A leucine flanked by valines lies on a strand in the middle of the binding site of this target, a Secretin/TonB short N-terminal domain-containing protein from Gluconobacter. The binder set against it is a 92-residue minibinder. All the structures and binding outcomes described here come from a model, and none has been measured.

Target sequence: MLRIETKALAAAVAELARKTKCPVLVDEELLRGGKSIAIAGVYTPREALIRLLGNAELDVVETVQGLAVMPVSYRAAHCMDHAERM

Starting binder sequence: HEEIKLEGGSFFIFFSEEEDDEDDSNVYQLSYRAGGFSMLFIMSKESAKDIIEILRIVINFLRELIEEYPDSPLLKIIYENFLEVYEEQKAQ

A model of the two together, with the target as the first chain:
């Protein structure tokens, strides 16, 4: 169960990282001046971050270390199956 | 005062601690800046005890991202810059 109230986006992302214990990598400019929506429910850390960001131009990449926020255009340029490369 | 500035030739790294009044768990924030580019790492204090462990986590994070985006010279530059700072911190 994860609950994060509406607040400045930077604060919401920090709360997510703290509550999930999942490090987050994000361009600082993406957080400036924005507000999160409130979330409450059962989410994976990735799903929760996607909801907080609320931006279809951004994607959240899972790594062993944590979550990285990347532009969707990076995904399109590298949309070859990662598993096939490994 | 919450910010600690570490620098290399063409970049800066800023560390700060944030405390939640209702929760003893705190987060570290690490900001990398070079020219007009910035990158922010946020992690729970449960993930790392000090700056050395924070840097190690960041380095491993970047190594994994380089594997997913092997053609990104920016990720490799950032990774090398973090390695430089990490070795300097260990030497102190």
């Amino acid at each position: 169960m994860l609950r994060i109230e509406t607040k400045a986006l930077a604060a919401a992302v920090a709360e997510l990282a703290r509550k999930t214990k999942c490090p987050v990598l994000v361009d600082e400019e993406l957080l400036r001046g924005g507000k999160s929506i409130a979330i409450a429910g059962v989410y994976t850390p990735r799903e929760a971050l996607i909801r907080l960001l609320g931006n279809a131009e951004l994607d959240v990449v899972e790594t062993v270390q944590g979550l990285a926020v990347m532009p969707v255009s990076y995904r399109a340029a590298h949309c070859m199956d990662h598993a096939e490369r490994m | 005062h919450e910010e600690i500035k570490l620098e290399g030739g063409s970049f800066f790294i800023f560390f700060s601690e944030e405390e939640d009044d209702e929760d003893d768990s705190n987060v570290y924030q690490l900001s990398y800046r070079a020219g007009g580019f910035s990158m922010l790492f946020i992690m729970s204090k449960e993930s790392a005890k000090d700056i050395i462990e924070i840097l190690r986590i960041v380095i491993n994070f970047l190594r994994e991202l380089i594997e997913e985006y092997p053609d990104s010279p920016l990720l490799k530059i950032i990774y090398e810059n973090f390695l430089e700072v990490y070795e300097e911190q260990k030497a102190q």

Residue names such as L25, the leucine just mentioned, always refer to the target, while binder residues are given by position. In the starting design, which is the first running best, the binder's fourth strand pairs with the target's backbone at V24 and V26. Its first helix lies across L25 and the T63 to G66 loop, and acidic loop residues reach R18 and K21.

## Trial 1: positions 40 and 42

Carrying L to I at position 40 and I to K at position 42, the binder is predicted to bind far worse than the running best. Both positions belong to the pairing strand, where the leucine rests against E28 and the isoleucine against V13, A14 and A17. The variant yields no reliable bound structure. Forcing a charged lysine onto that nonpolar patch is a plausible cause, although the replacements are not tested separately.

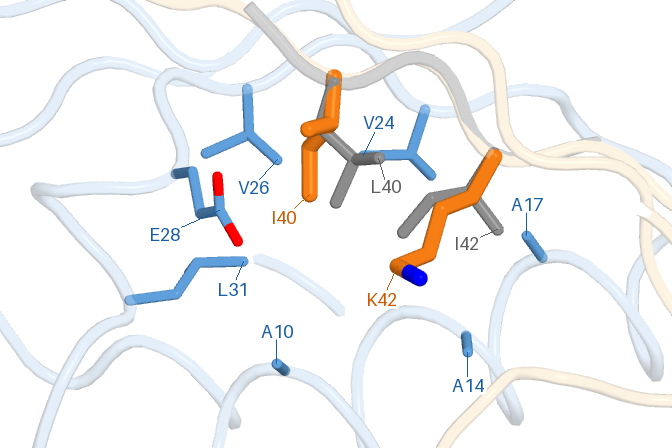
Replacements at positions 40 and 42 near the target's A14, A17, V24 and V26, with old side chains in gray, new ones in orange and target residues in blue. In every panel, a dashed line is a polar contact in that particular model; the discussion ignores those that don't recur across predictions.

## Trial 2: positions 27, 40 and 42

With V to I at position 27, L to M at position 40 and I to V at position 42, the modelled interaction is weakened. Backbone pairing survives, and positions 27 and 40 add contacts with A14 and V26, respectively. The shorter valine at position 42 no longer reaches V13, so poorer filling of this patch may outweigh the additions.

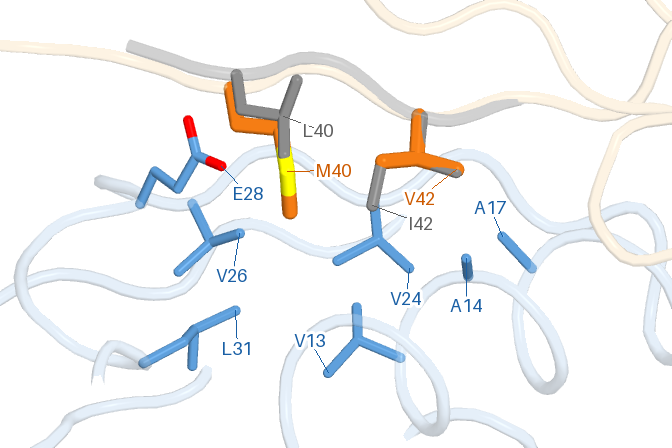
L to M at position 40 and I to V at position 42, near V13, A14, A17 and V26.

## Trial 3: positions 61, 64, 68 and 71

Given F to M at position 61, E to D at position 64, E to I at position 68 and D to Y at position 71, the model expects improved binding. This variant becomes the running best.

In the helix, methionine retains only L25, Q65 and G66 from the ring's wider footprint, while position 57 settles against P23. Aspartate keeps the hydrogen bond to the V64 backbone. The isoleucine merely grazes V61 and E62, and the loop tyrosine finds no stable partner. These contacts do not readily explain the gain.

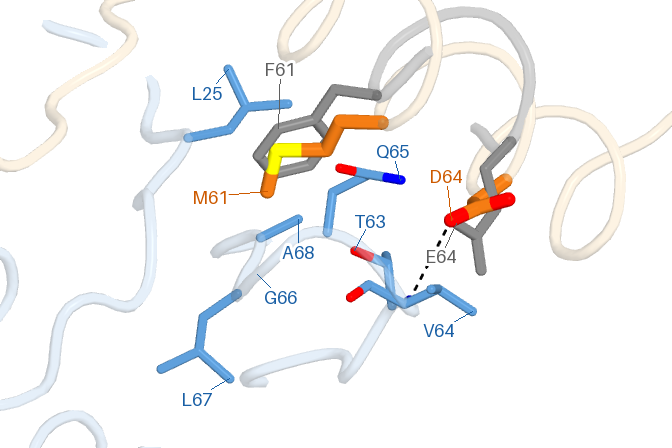
F to M at position 61 and E to D at position 64, beside L25 and the T63 to G66 loop.

## Trial 4: positions 40, 57 and 75

For L to Y at position 40, I to N at position 57 and L to R at position 75, affinity is estimated to be far lower than that of the running best. Tyrosine keeps the backbone bond to V26 but leaves E28. The two helical replacements give up contacts with P23 and Y74, respectively. A bulky ring on the pairing strand and the loss of nonpolar packing could both contribute.

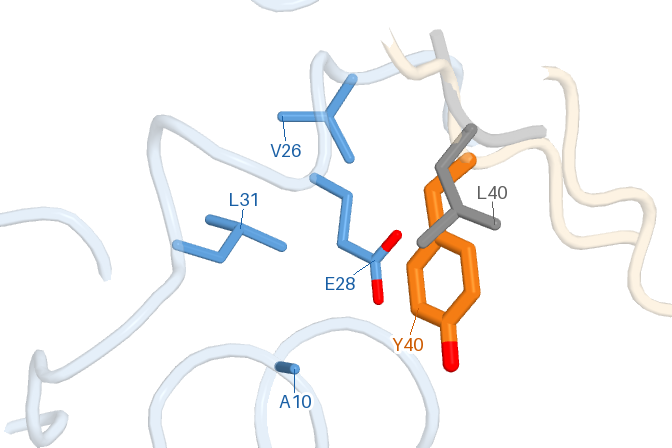
L to Y at position 40, near V26, E28 and L31.

## Trial 5: positions 40 and 57

Carrying L to A at position 40 and I to H at position 57, the binder is predicted to bind like the running best, which stays in place. Even alanine preserves the backbone bond to V26 and the contact with E28, suggesting that position 40 needs little bulk. Histidine exchanges packing on P23 for a hydrogen bond to Q65, and position 41 now touches P23.

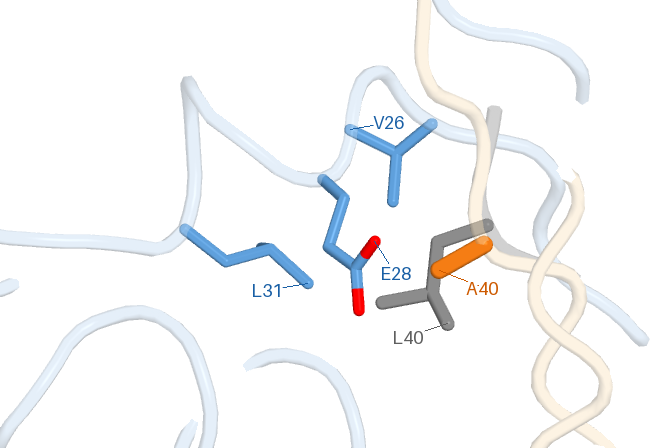
L to A at position 40, near V26 and E28.

## Trial 6: positions 46, 60 and 64

In the variant with E to N at position 46, N to Q at position 60 and D to N at position 64, the computed interaction is weakened. Neutralizing loop position 46 removes its salt bridge with K21. Position 60 still lies against Q65, while position 64 leaves T63 and the V64 backbone to bond with Q65. Position 24 also loses its salt bridge with R18, so weaker charge pairing is a reasonable interpretation.

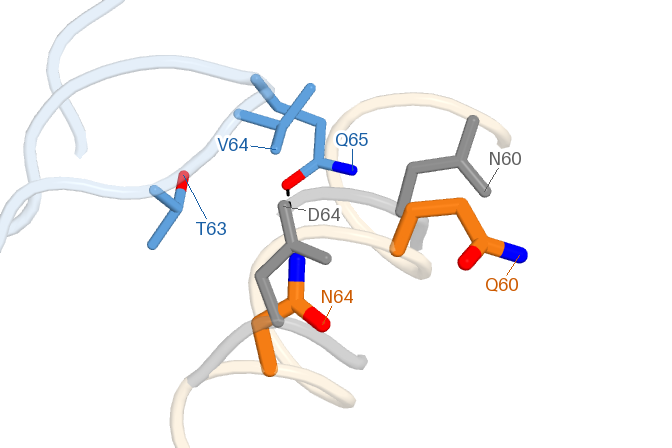
N to Q at position 60 and D to N at position 64, beside T63, V64 and Q65.

## Trial 7: positions 24, 33 and 41

Given D to G at position 24, R to M at position 33 and F to H at position 41, the model expects greatly diminished binding. The first two replacements remove salt bridges with R18 and E28. On the pairing strand, the more polar histidine abandons L25 and only brushes P23 and V24. The binder shifts on the target, and a new bridge from position 21 to R18 apparently cannot compensate.

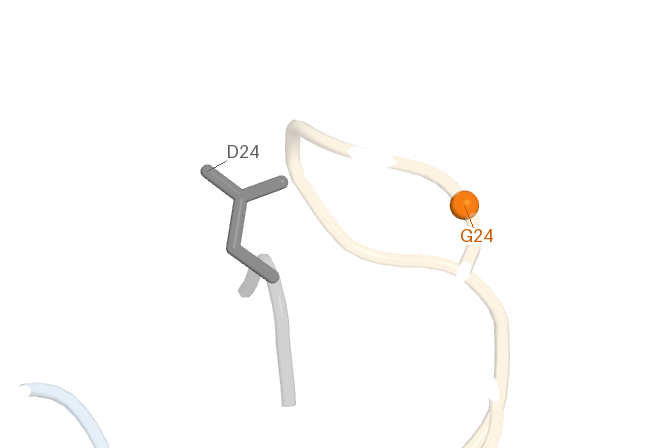
D to G at position 24, with the old binder laid onto the new pose and no target residue near enough to draw.

## Trial 8: positions 31, 44 and 57

With S to K at position 31, S to R at position 44 and I to S at position 57, estimated affinity is close to that of the running best, which is retained. Lysine turns a hydrogen bond with E28 into a salt bridge. Arginine lies against R18 and K21, but brings positive charge to a positive patch, and the bridges from positions 24 and 46 disappear. Serine gives up P23. Gains and losses may roughly cancel.

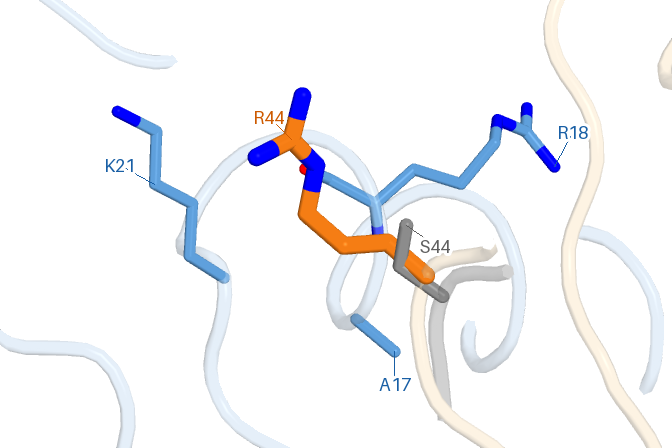
S to R at position 44, near A17, R18 and K21.

## Trial 9: positions 47, 61 and 69

Carrying S to E at position 47, M to I at position 61 and Y to K at position 69, the binder is predicted to bind worse than the running best. Glutamate gains contact with K21 without forming a salt bridge. The branched isoleucine keeps L25 and Q65 but misses G66. At loop position 69, lysine loses the tyrosine's packing on M70 and R75, and its charge is a poor match for that arginine.

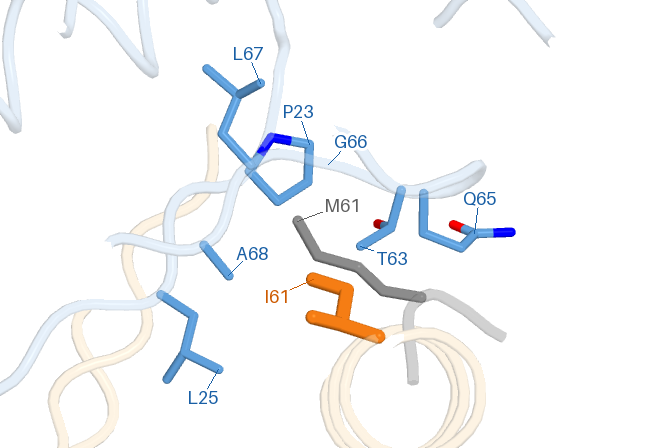
M to I at position 61, near L25, Q65 and G66.

## Trial 10: positions 41, 42 and 74

With F to H at position 41, I to M at position 42 and L to F at position 74, the modelled interaction is greatly weakened. Histidine again leaves L25. Methionine loses both firm packing on A14 and the backbone bond to V24, while position 74 only skims Y74 before and after. The damage therefore probably arises in the pairing strand.

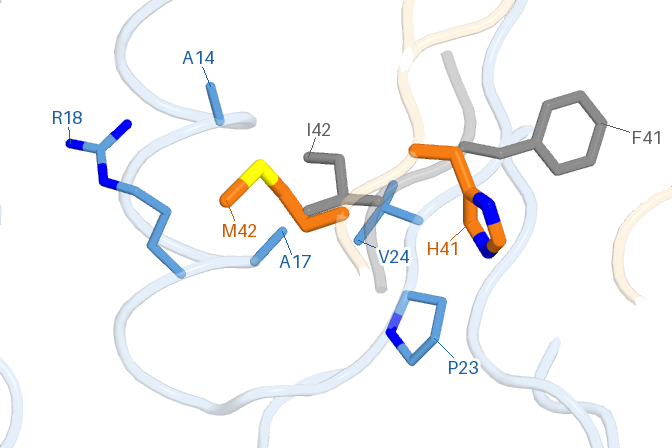
F to H at position 41 and I to M at position 42, near A14, A17, P23 and V24, with the old binder laid onto the new pose.

## Trial 11: positions 64 and 68

Given D to K at position 64 and I to T at position 68, the model expects diminished binding. Lysine still touches T63, but cannot accept a hydrogen bond from the V64 backbone as a carboxylate can. Position 68 remains peripheral. Distant salt bridges with R18 and E28 also vanish, so the cost may not be purely local.

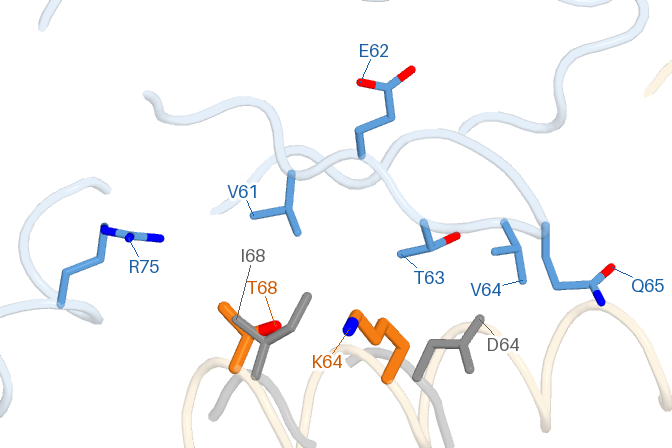
D to K at position 64 and I to T at position 68, near V61, T63 and V64.

## Trial 12: positions 23, 40, 57 and 72

For D to L at position 23, L to V at position 40, I to L at position 57 and S to F at position 72, estimated affinity is close to that of the running best, which is kept. The new loop residues add nonpolar contacts, position 23 with A10 and A11 and position 72 with M70 and Y74. Valine maintains strand pairing, while position 57 loses P23. More contact evidently need not improve the prediction.

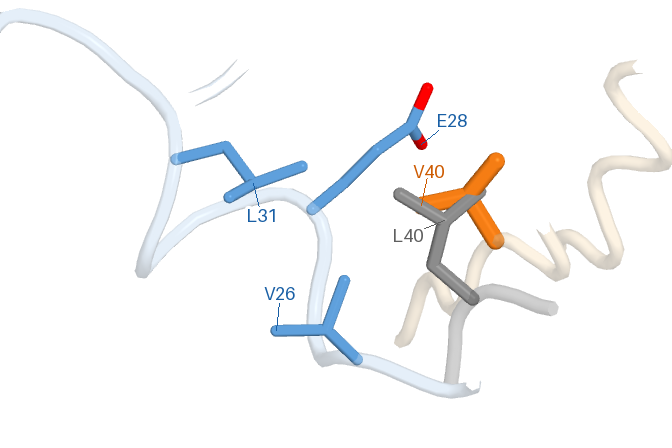
L to V at position 40, near V26 and E28.

## Trial 13: positions 40 and 61

Carrying L to V at position 40 and M to S at position 61, the binder is predicted to bind worse than the running best. Valine makes the same contacts as in trial 12, where it is tolerated, which points to position 61. Serine is short and polar, and it forfeits the methionine's packing on L25, Q65 and G66.

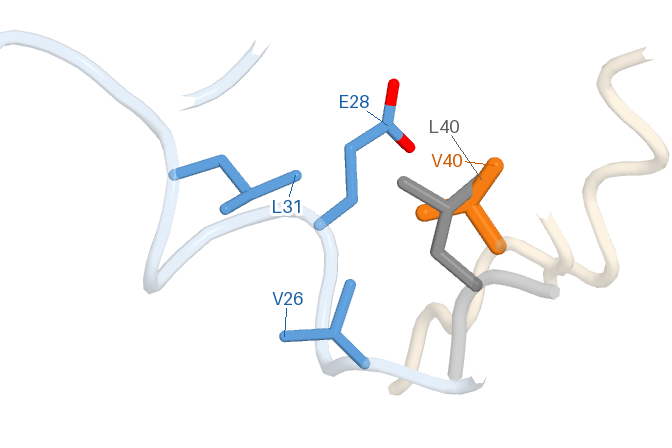
L to V at position 40, beside V26, E28 and L31.

## Trial 14: positions 47 and 72

In the variant with S to V at position 47 and S to D at position 72, the computed interaction is strengthened, making this the running best. Both loop serines had only glancing contact with the target. Valine now rests against K21, whose long side chain offers nonpolar surface, and aspartate both contacts and hydrogen-bonds to Y74. Either could account for the gain.

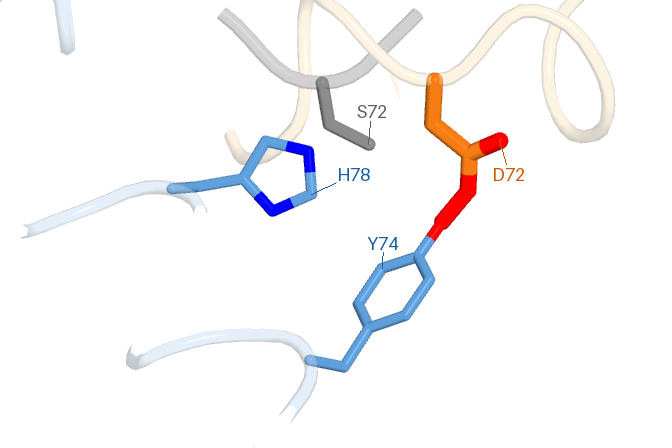
S to D at position 72, near Y74 and H78.

## Trial 15: positions 47, 64 and 68

Given V to S at position 47, D to E at position 64 and I to K at position 68, the model expects diminished binding. Serine trades packing on K21 for a hydrogen bond to its backbone. Glutamate keeps the V64 bond, and lysine reaches V61, but position 69 loses R75. Lost packing may matter, though the contacts offer no clear explanation.

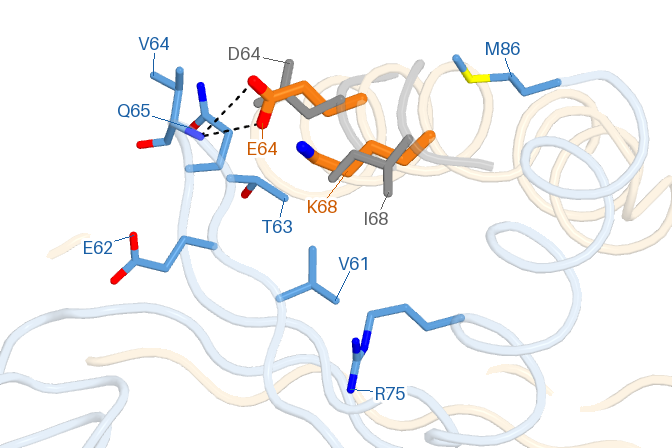
D to E at position 64 and I to K at position 68, near V61, T63, V64 and R75.

## Trial 16: positions 26, 31 and 60

With N to G at position 26, S to R at position 31 and N to E at position 60, affinity is estimated to be higher than that of the running best, which this variant replaces. From the third strand, arginine lies along E28 and forms a salt bridge where serine offered a hydrogen bond. Glutamate adds a hydrogen bond to its contact with Q65, and position 26 stays marginal. Better polar pairing is the likely source of the gain.

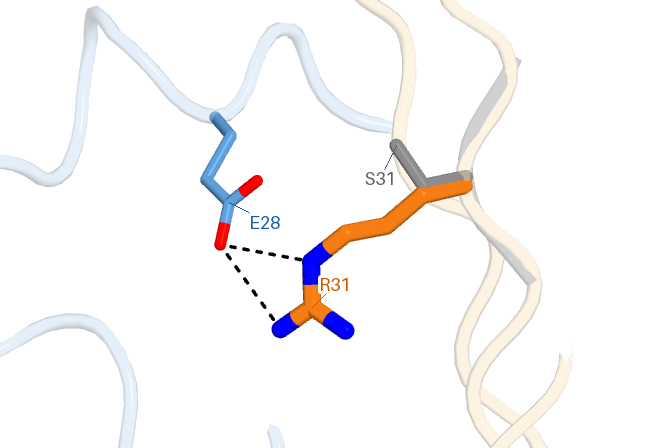
S to R at position 31, beside E28.

## Trial 17: positions 26, 27 and 71

Carrying G to Y at position 26, V to D at position 27 and Y to W at position 71, the binder is predicted to bind far worse than the running best. Tyrosine at position 26 finds no lasting partner, while tryptophan adds R75 to an existing contact with H78. Aspartate loses the valine's packing on A14 and R18 and forms no salt bridge. That loss is a plausible cause, although replacing glycine may also strain the loop.

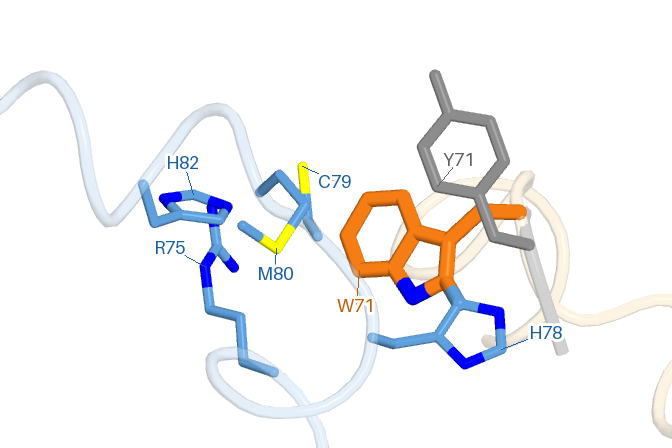
Y to W at position 71, near R75 and H78.

## What the target asks of a binder

The best design overall comes from trial 16 and includes the replacements of trials 3 and 14. It has a confidently modelled interface and is predicted to bind far better than the starting design.

Final binder sequence: HEEIKLEGGSFFIFFSEEEDDEDDSGVYQLRYRAGGFSMLFIMSKEVAKDIIEILRIVIEMLRDLIEIYPYDPLLKIIYENFLEVYEEQKAQ

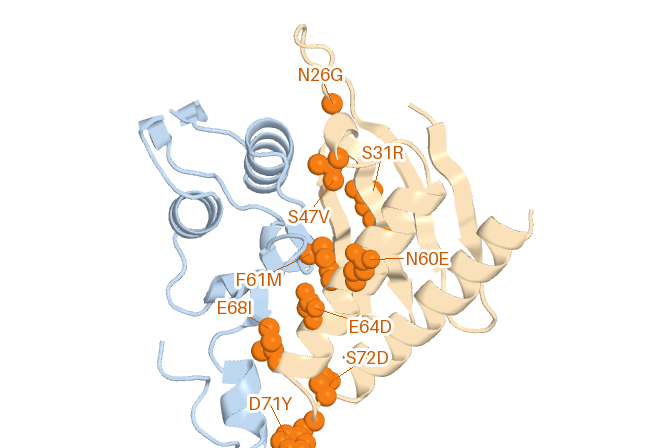
The final complex, with the target in pale blue, the binder in pale orange and side chains that differ from the start as orange spheres.

The predictions favor an intact strand pairing with V24 and V26, with phenylalanine at position 41 on L25, isoleucine at position 42 on A14 and A17, and valine nearby at position 27. Position 40 accepts alanine, valine or leucine, and position 57 also tolerates variety. In the helix, the favored combination is methionine at position 61 with acidic residues at positions 60 and 64, facing Q65 and the V64 backbone.

Around this core, the model prefers acidic loop residues toward R18 and K21, arginine at position 31 toward E28, and valine at position 47 against K21. Tyrosine at position 69 and aspartate at position 72 engage the region around Y74.

The predictions argue against polar or charged residues at positions 27, 41 and 42, a large ring at position 40, serine at position 61, and removal of the salt bridges. Because every trial combines replacements, these preferences for individual positions remain inferences.